# Substitutions in a nanobody against a Corynebacterium DUF4143 protein

A lone tryptophan sat among the strands of the binding site on the target, a DUF4143 domain-containing protein from Corynebacterium. The structures and binding effects described here were computed, and however plausible, none was measured.

Target sequence: MLGANNQKLKEDLLTTGFLFESAVVHDLRIMVEALGGKIYHYRDSNGHEIDAVLTFPDGRWAAVEIKLGAKAALNAQDSLKKAVAQIKAAQPPAFLAIISGNGPTLTLGENTITFPLSSLGWHGK

Starting nanobody: QVQLVESGGGSVQPGESLRLSCQASGRNSDLYSMAWYRQAPGKQRELVARINKNGGELYGDSAWGRFTISRDNTRNTVYLQMTSLNVEDTAVYYCNGNNGSGVFVPPGDEYWGRGTQVTVSS

Computed backbone of the complex, before any changes:
């Protein structure tokens, strides 16, 4: 029964990941625009992507990766750092963040934090 | 000086595609960064997409997943492939170029085209 639906399950999991990313980007956009900033998506010719690049009026910027699964979020620091290294900007990013569905809140080294979407502050509206 | 000339605009129905082109010409027209901006009536001009010479691409939220920026460095031309167009994409689309380096618009000389109209209506 479940074996016959393996392709359907994979497609459903991919769709859920895209919906989660869309929800996180929507929340980020509201918060960033309230601070006078802008949100963008990044891709390079080497296949690196950054789900969200945040820019602010004072010239500071940040890079955000979005991973629905807690394990994926904990393991995303290296790939995020590699993608960020491709960006030539006037200053290094102010912070890096990895937002998860339900992962822990942790510092993953200097200037990098992971936290669940619930920590993004819909309680702090 | 650098001149940017857009082409490919026009009227299409929702769900259709268009490809915009912008060719840079003139002295020092080998621009590091090229971009598409758009402005709908009554709205602020917004970044649609930006591409640098080394292939870094930056997309506005409304373009991500539907539009693709690309460039031909040998022809000093940037393209915007727009798919799944909807009425909210109706705007004047402007080519932008900058000779500063980086994915973000760094300090440097900035150039703008005259714009090309894109209209999406039933």
């Amino acid at each position: 029964m479940l074996g016959a639906n393996n392709q359907k399950l994979k497609e459903d999991l991919l769709t859920t990941g895209f919906l989660f990313e869309s929800a996180v980007v929507h929340d980020l956009r509201i918060m960033v625009e309230a601070l006078g900033g802008k949100i963008y998506h990044y891709r390079d010719s080497n296949g690196h992507e950054i789900d969200a690049v945040l820019t602010f009026p004072d010239g500071r910027w940040a890079a955000v990766e979005i991973k629905l699964g807690a394990k994926a979020a904990l393991n995303a620091q290296d790939s995020l750092k590699k993608a960020v290294a491709q960006i030539k900007a006037a200053q290094p990013p102010a912070f890096l963040a990895i937002i998860s569905g339900n992962g822990p809140t942790l510092t993953l080294g200097e200037n990098t934090i992971t936290f669940p979407l619930s920590s993004l502050g819909w309680h702090g509206k | 000086q650098v001149q940017l000339v857009e082409s490919g605009g026009g009227s299409v129905q929702p769900g259709e595609s268009l490809r915009l082109s912008c060719q840079a010409s003139g002295r020092n027209s080998d621009l590091y960064s090229m971009a598409w901006y758009r402005q709908a009536p009554g709205k602020q001009r917004e970044l649609v997409a930006r591409i640098n010479k080394n292939g870094g691409e930056l997309y506005g939220d409304s373009a991500w997943g539907r539009f693709t920026i690309s460039r031909d460095n040998t022809r000093n031309t940037v393209y915007l492939q727009m798919t799944s167009l909807n009425v909210e994409d109706t705007a004047v689309y402007y080519c932008n170029g900058n000779n500063g380096s980086g994915v973000f618009v760094p300090p440097g000389d900035e150039y703008w085209g005259r714009g090309t109209q894109v209209t999406v209506s039933s």

Numbering ran sequentially along each chain, without an antibody scheme. At the start, binder CDR2 residues E57 and Y59 paired backbone to backbone with target R43 and H41, while V103 and F104 in CDR3 lay against target I87. Each trial modified the parent, the best design so far.

## Trial 1: G55Q/E57F

Predicted binding under G55Q/E57F was severely impaired. In the parent's CDR2, G55 had only grazed the target, while E57 had formed a salt bridge with target R43. The variant could not be placed reliably. Phenylalanine cannot pair with arginine as a carboxylate does, a plausible cause, although the two substitutions were not separated.

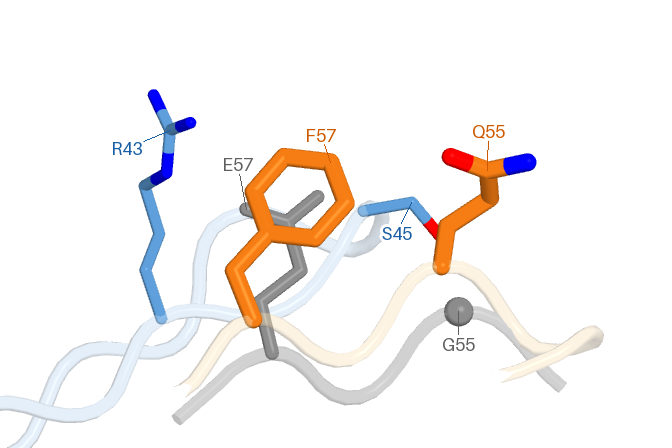
E57F/G55Q beside target R43 and S45, with old side chains gray, new ones orange and target residues blue. Only one of the repeated predictions is pictured each time, with dashes for its possible hydrogen bonds; only those that persist from model to model count as bonds in the text.

## Trial 2: G56D/L58A

In modelled binding, G56D/L58A was a large step backward. Binder G56 had skimmed target Y42, R43 and D44, and L58 had rested on target Y40, Y42 and V53. No dependable complex emerged. Alanine probably left that hydrophobic patch underfilled, though the new charge may also have mattered.

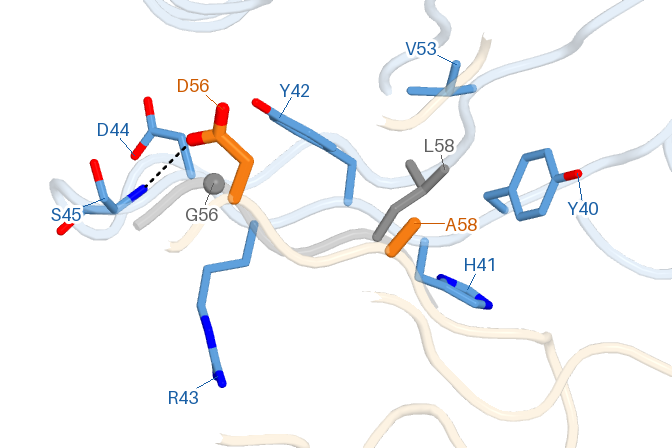
G56D/L58A beside target residues Y40 through S45 and V53.

## Trial 3: G56F/Y59N

In the G56F/Y59N variant, the binder's predicted hold was far weaker. Besides its backbone pairing, binder Y59 had lain against target R43 and hydrogen-bonded to it. The variant's position was uncertain, so either the short asparagine or the added bulk at 56 could have been responsible.

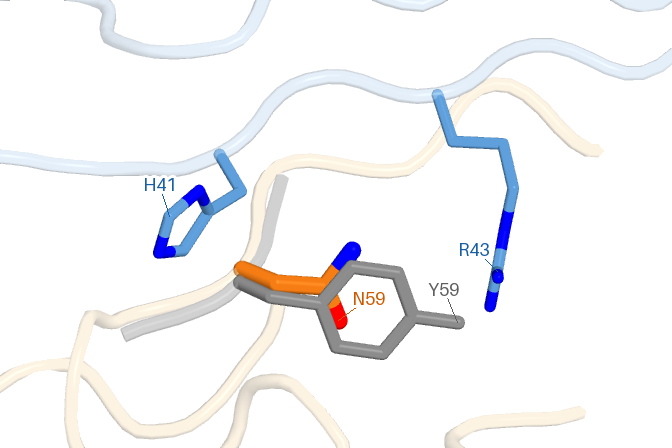
Y59N beside target H41 and R43.

## Trial 4: Y59L/G102A

The binder with Y59L/G102A was predicted to be comparable to the parent, which was retained. L59 kept the backbone bond to target H41 and leaned on target H41 and R43, but lost the hydrogen bond to the arginine. In CDR3, A102 gained a backbone bond to target K88, and other contacts shifted both ways. The tyrosine hydroxyl appeared dispensable, unless A102 compensated.

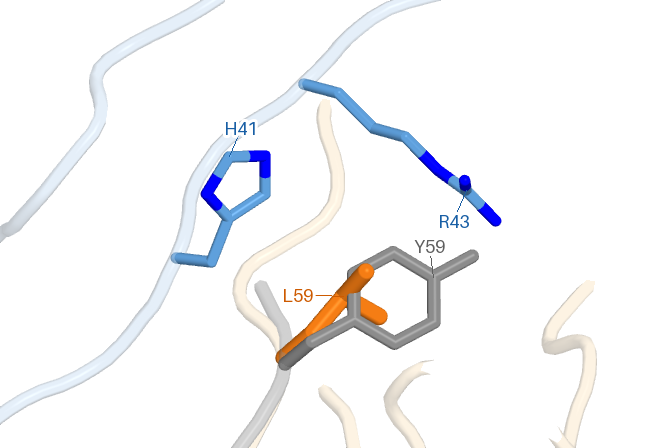
Y59L beside target H41 and R43.

## Trial 5: V103F/V105R

The modelled interaction of V103F/V105R gained strength, and this variant became the parent. F103 kept valine's contact with target I87 and backbone bond to target K88, and also reached target Y42. Where V105 had made no lasting contact, R105 hydrogen-bonded to the backbone of target P57 and touched target G59. Either longer CDR3 side chain could have supplied the gain.

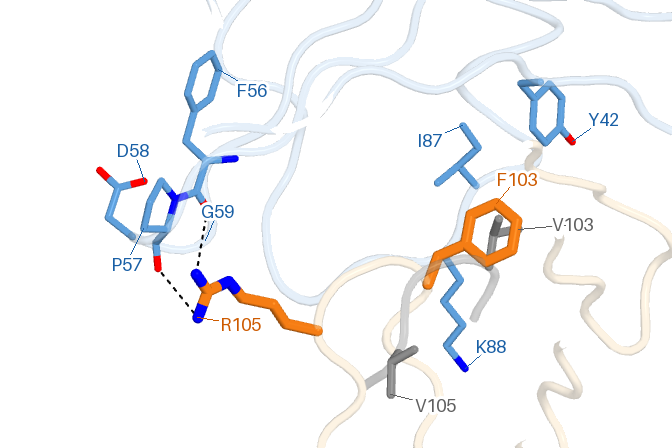
V103F/V105R among target Y42, P57, G59, I87 and K88.

## Trial 6: E57D/F103I

Computed binding under E57D/F103I was greatly impaired. D57 kept the backbone bond to target R43 but lost the salt bridge, presumably because aspartate is one carbon shorter. I103 still touched target Y42 but no longer target I87, and binder L58 slipped off target V53. Both substitutions preserved chemical class, suggesting that reach and shape mattered.

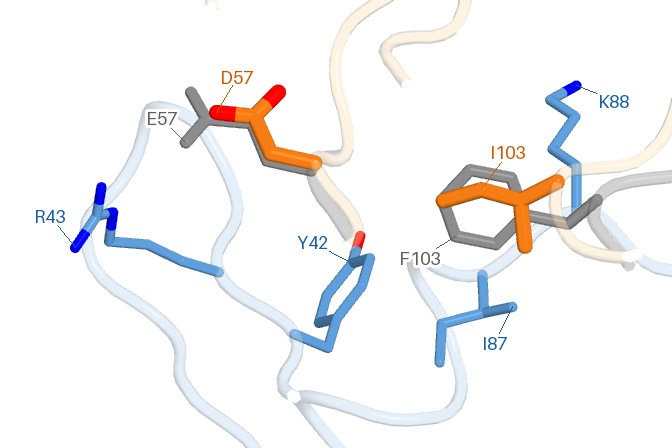
F103I/E57D beside target Y42, R43, I87 and K88.

## Trial 7: G55R/L58Y

In predicted binding, G55R/L58Y was a step backward. R55 remained as peripheral as glycine, and Y58 kept leucine's partners. Binder F103, however, moved onto target Y40, giving up target Y42, I87 and the backbone bond to K88. The larger ring at 58 may have crowded it out.

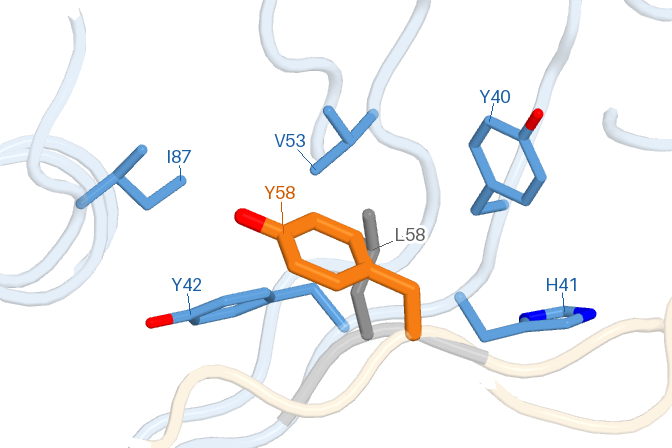
L58Y among target Y40, Y42, V53 and I87.

## Trial 8: F103L/R105M

In the F103L/R105M variant, the expected hold was essentially unchanged, and the parent stayed. L103 reproduced phenylalanine's contacts with target Y42, I87 and K88, whereas M105 lost those with target P57 and G59. This hinted that spanning the two hydrophobic side chains mattered more than the arginine. Binder L58 again left target V53, so that loss alone was unlikely to explain trial 6.

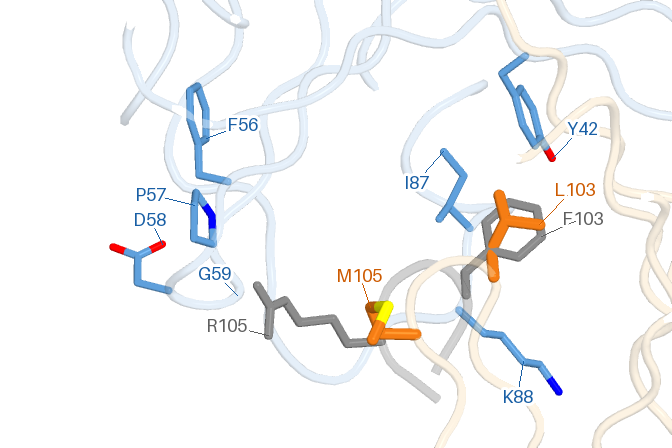
F103L/R105M among target Y42, P57, G59, I87 and K88.

## Trial 9: N54S/L58K

The binder with N54S/L58K was a far weaker predicted hit than the parent. N54 had merely brushed target S45, while L58 had covered the hydrophobic patch. No trustworthy arrangement was found. Burying a lysine charge against target Y40, Y42 and V53 seemed the likelier problem.

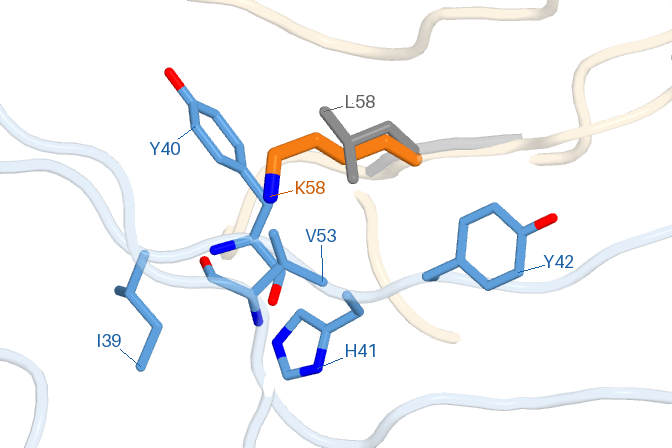
L58K, laid onto the parent's pose, beside target Y40, Y42 and V53.

## Trial 10: G55S/F104I

The computed interaction of G55S/F104I kept about the strength of the parent and did not replace it. S55 stayed at the margin. I104 retained target W61, I87 and A89 but lost target V53 and T55, while binder E57 settled against target R43. A smaller hydrophobic side chain apparently covered enough of this pocket.

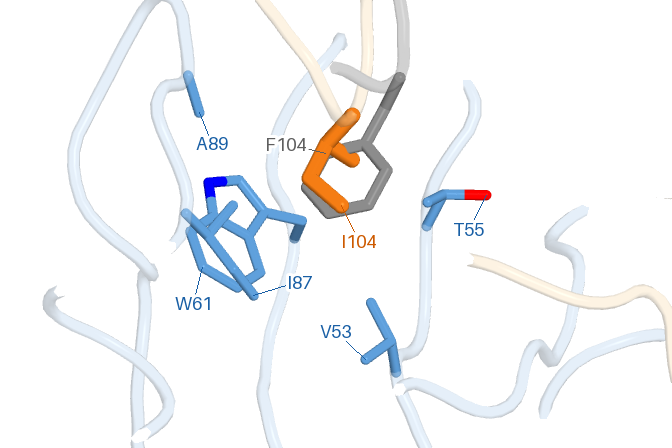
F104I among target V53, T55, W61, I87 and A89.

## Trial 11: G55H/S101Q

Predicted binding under G55H/S101Q was preserved, and neither substitution was carried forward. H55, like glycine, scarcely met target R43, D44 and S45. In CDR3, Q101 lay against target K88 and hydrogen-bonded to it, where serine had hardly reached. The added contact brought no evident benefit, perhaps because water competes well for a lysine.

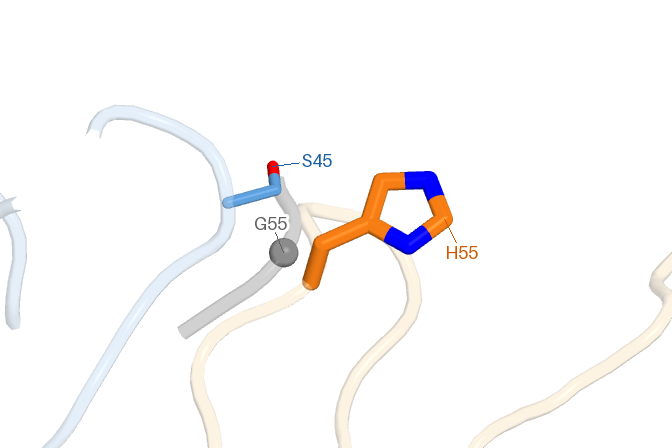
G55H beside target S45.

## Trial 12: G55H/L58N

In modelled binding, G55H/L58N was a large step backward, and no reliable complex formed. Because H55 had been tolerated in trial 11, suspicion fell on N58. A small polar amide would be a poor replacement for leucine against target Y40, Y42 and V53.

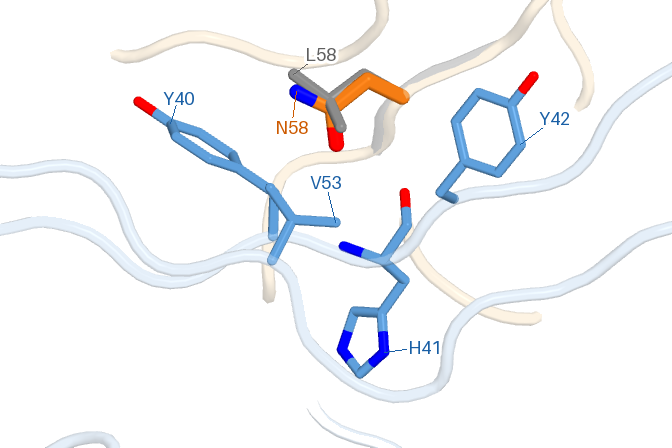
L58N, laid onto the parent's pose, beside target Y40, Y42 and V53.

## Trial 13: Y59E/S101Q

In the Y59E/S101Q variant, the predicted hold was far weaker, and the binder's placement was unresolved. Q101 had been tolerated earlier, which implicated E59. Although glutamate might seem suited to target R43, the results with tyrosine, leucine and asparagine suggested that this position needed nonpolar surface to lay against the arginine.

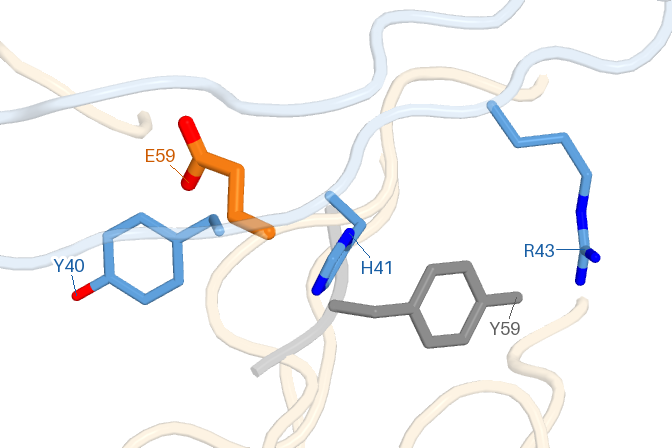
Y59E, laid onto the parent's pose, beside target Y40, H41 and R43.

## Trial 14: G55A/L58F

The binder with G55A/L58F was computed to be a much weaker hit. A55 remained marginal. F58 kept target Y42 and V53 but traded target Y40 for I87, while binder F103 lost target Y42, I87 and its backbone bond to K88. As in trial 7, an aromatic residue at 58 seemed to compete with CDR3 for the same surface.

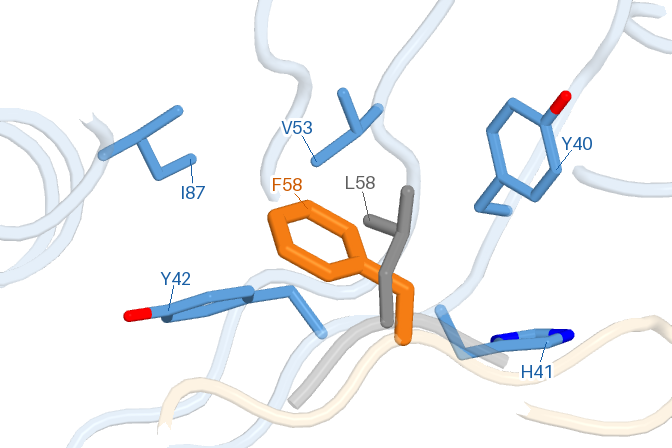
L58F among target Y40, Y42, V53 and I87.

## Trial 15: S29T/G102D

The predicted interaction of S29T/G102D gained strength, making it the new parent. G102 had only skirted target K88 and A89, whereas D102 nestled against target A89 and A90 and hydrogen-bonded to the latter's backbone. Aspartate is well suited to accepting bonds from exposed loop amides. Binder position 29 in CDR1 made no persistent contact before or after, so D102 was the likelier contributor, though it was not tested alone.

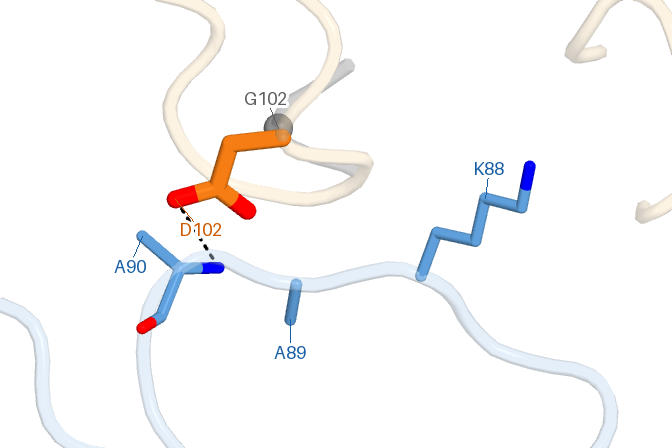
G102D beside target K88, A89 and A90.

## Trial 16: G56Q/N98A

Modelled binding under G56Q/N98A was improved, and both substitutions were kept. Where glycine had made little contact, Q56 lay on target Y42 and hydrogen-bonded to it and to the backbone of target Q86. Binder G55 gained a backbone bond to target S45 and binder W64 regained target E49, although D102 stopped packing against target A90. Glutamine's length and amide plausibly let it bridge strand and helix. Position 98 in CDR3 had no stable target contact, but an indirect effect could not be excluded.

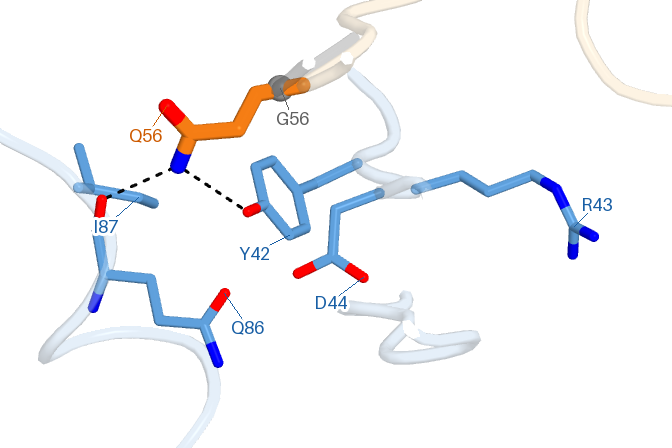
G56Q among target Y42, R43, D44, Q86 and I87.

## The final design and what the target favored

The best design carried S29T/G56Q/N98A/G102D/V103F/V105R. It was predicted to bind far better than the start, with a confidently modelled interface.

Final sequence: QVQLVESGGGSVQPGESLRLSCQASGRNTDLYSMAWYRQAPGKQRELVARINKNGQELYGDSAWGRFTISRDNTRNTVYLQMTSLNVEDTAVYYCNGANGSDFFRPPGDEYWGRGTQVTVSS

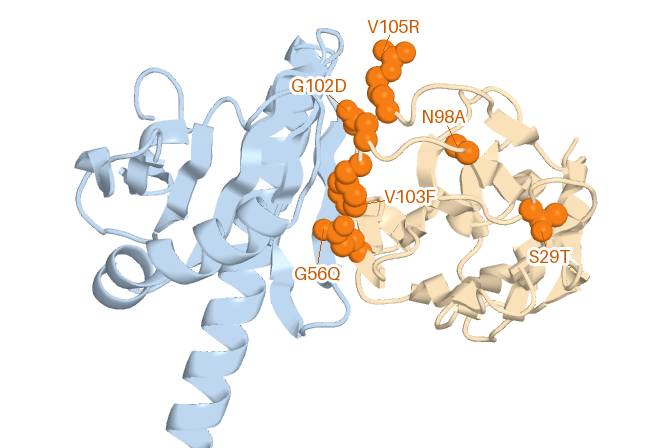
The final complex, with the target pale blue, the binder pale orange and side chains differing from the start as orange spheres.

The predictions favored a binder whose CDR2 backbone paired with target H41, R43 and S45. Leucine was preferred at binder position 58, where every variant with a small, polar, charged or aromatic replacement fared worse. Position 59 accepted tyrosine or leucine, but apparently not asparagine or glutamate. Glutamate remained the best choice tried at 57, although its salt bridge was absent from the final model, leaving the reason uncertain. Framework L47, D61 and W64, never varied, met target Y40, R29 and H41, respectively.

In CDR3, the predictions favored phenylalanine or leucine at 103, spanning target Y42 and I87, and phenylalanine or isoleucine at 104, against target W61. Around this core, gains came with polar side chains that reached the target's backbone, notably glutamine at 56 and aspartate at 102, while side chains added at 55 showed no benefit. Since substitutions came in pairs, these preferences remained inferences. The clearest things to avoid were stripping nonpolar surface from binder positions 58 and 59 and crowding F103 with a ring at 58.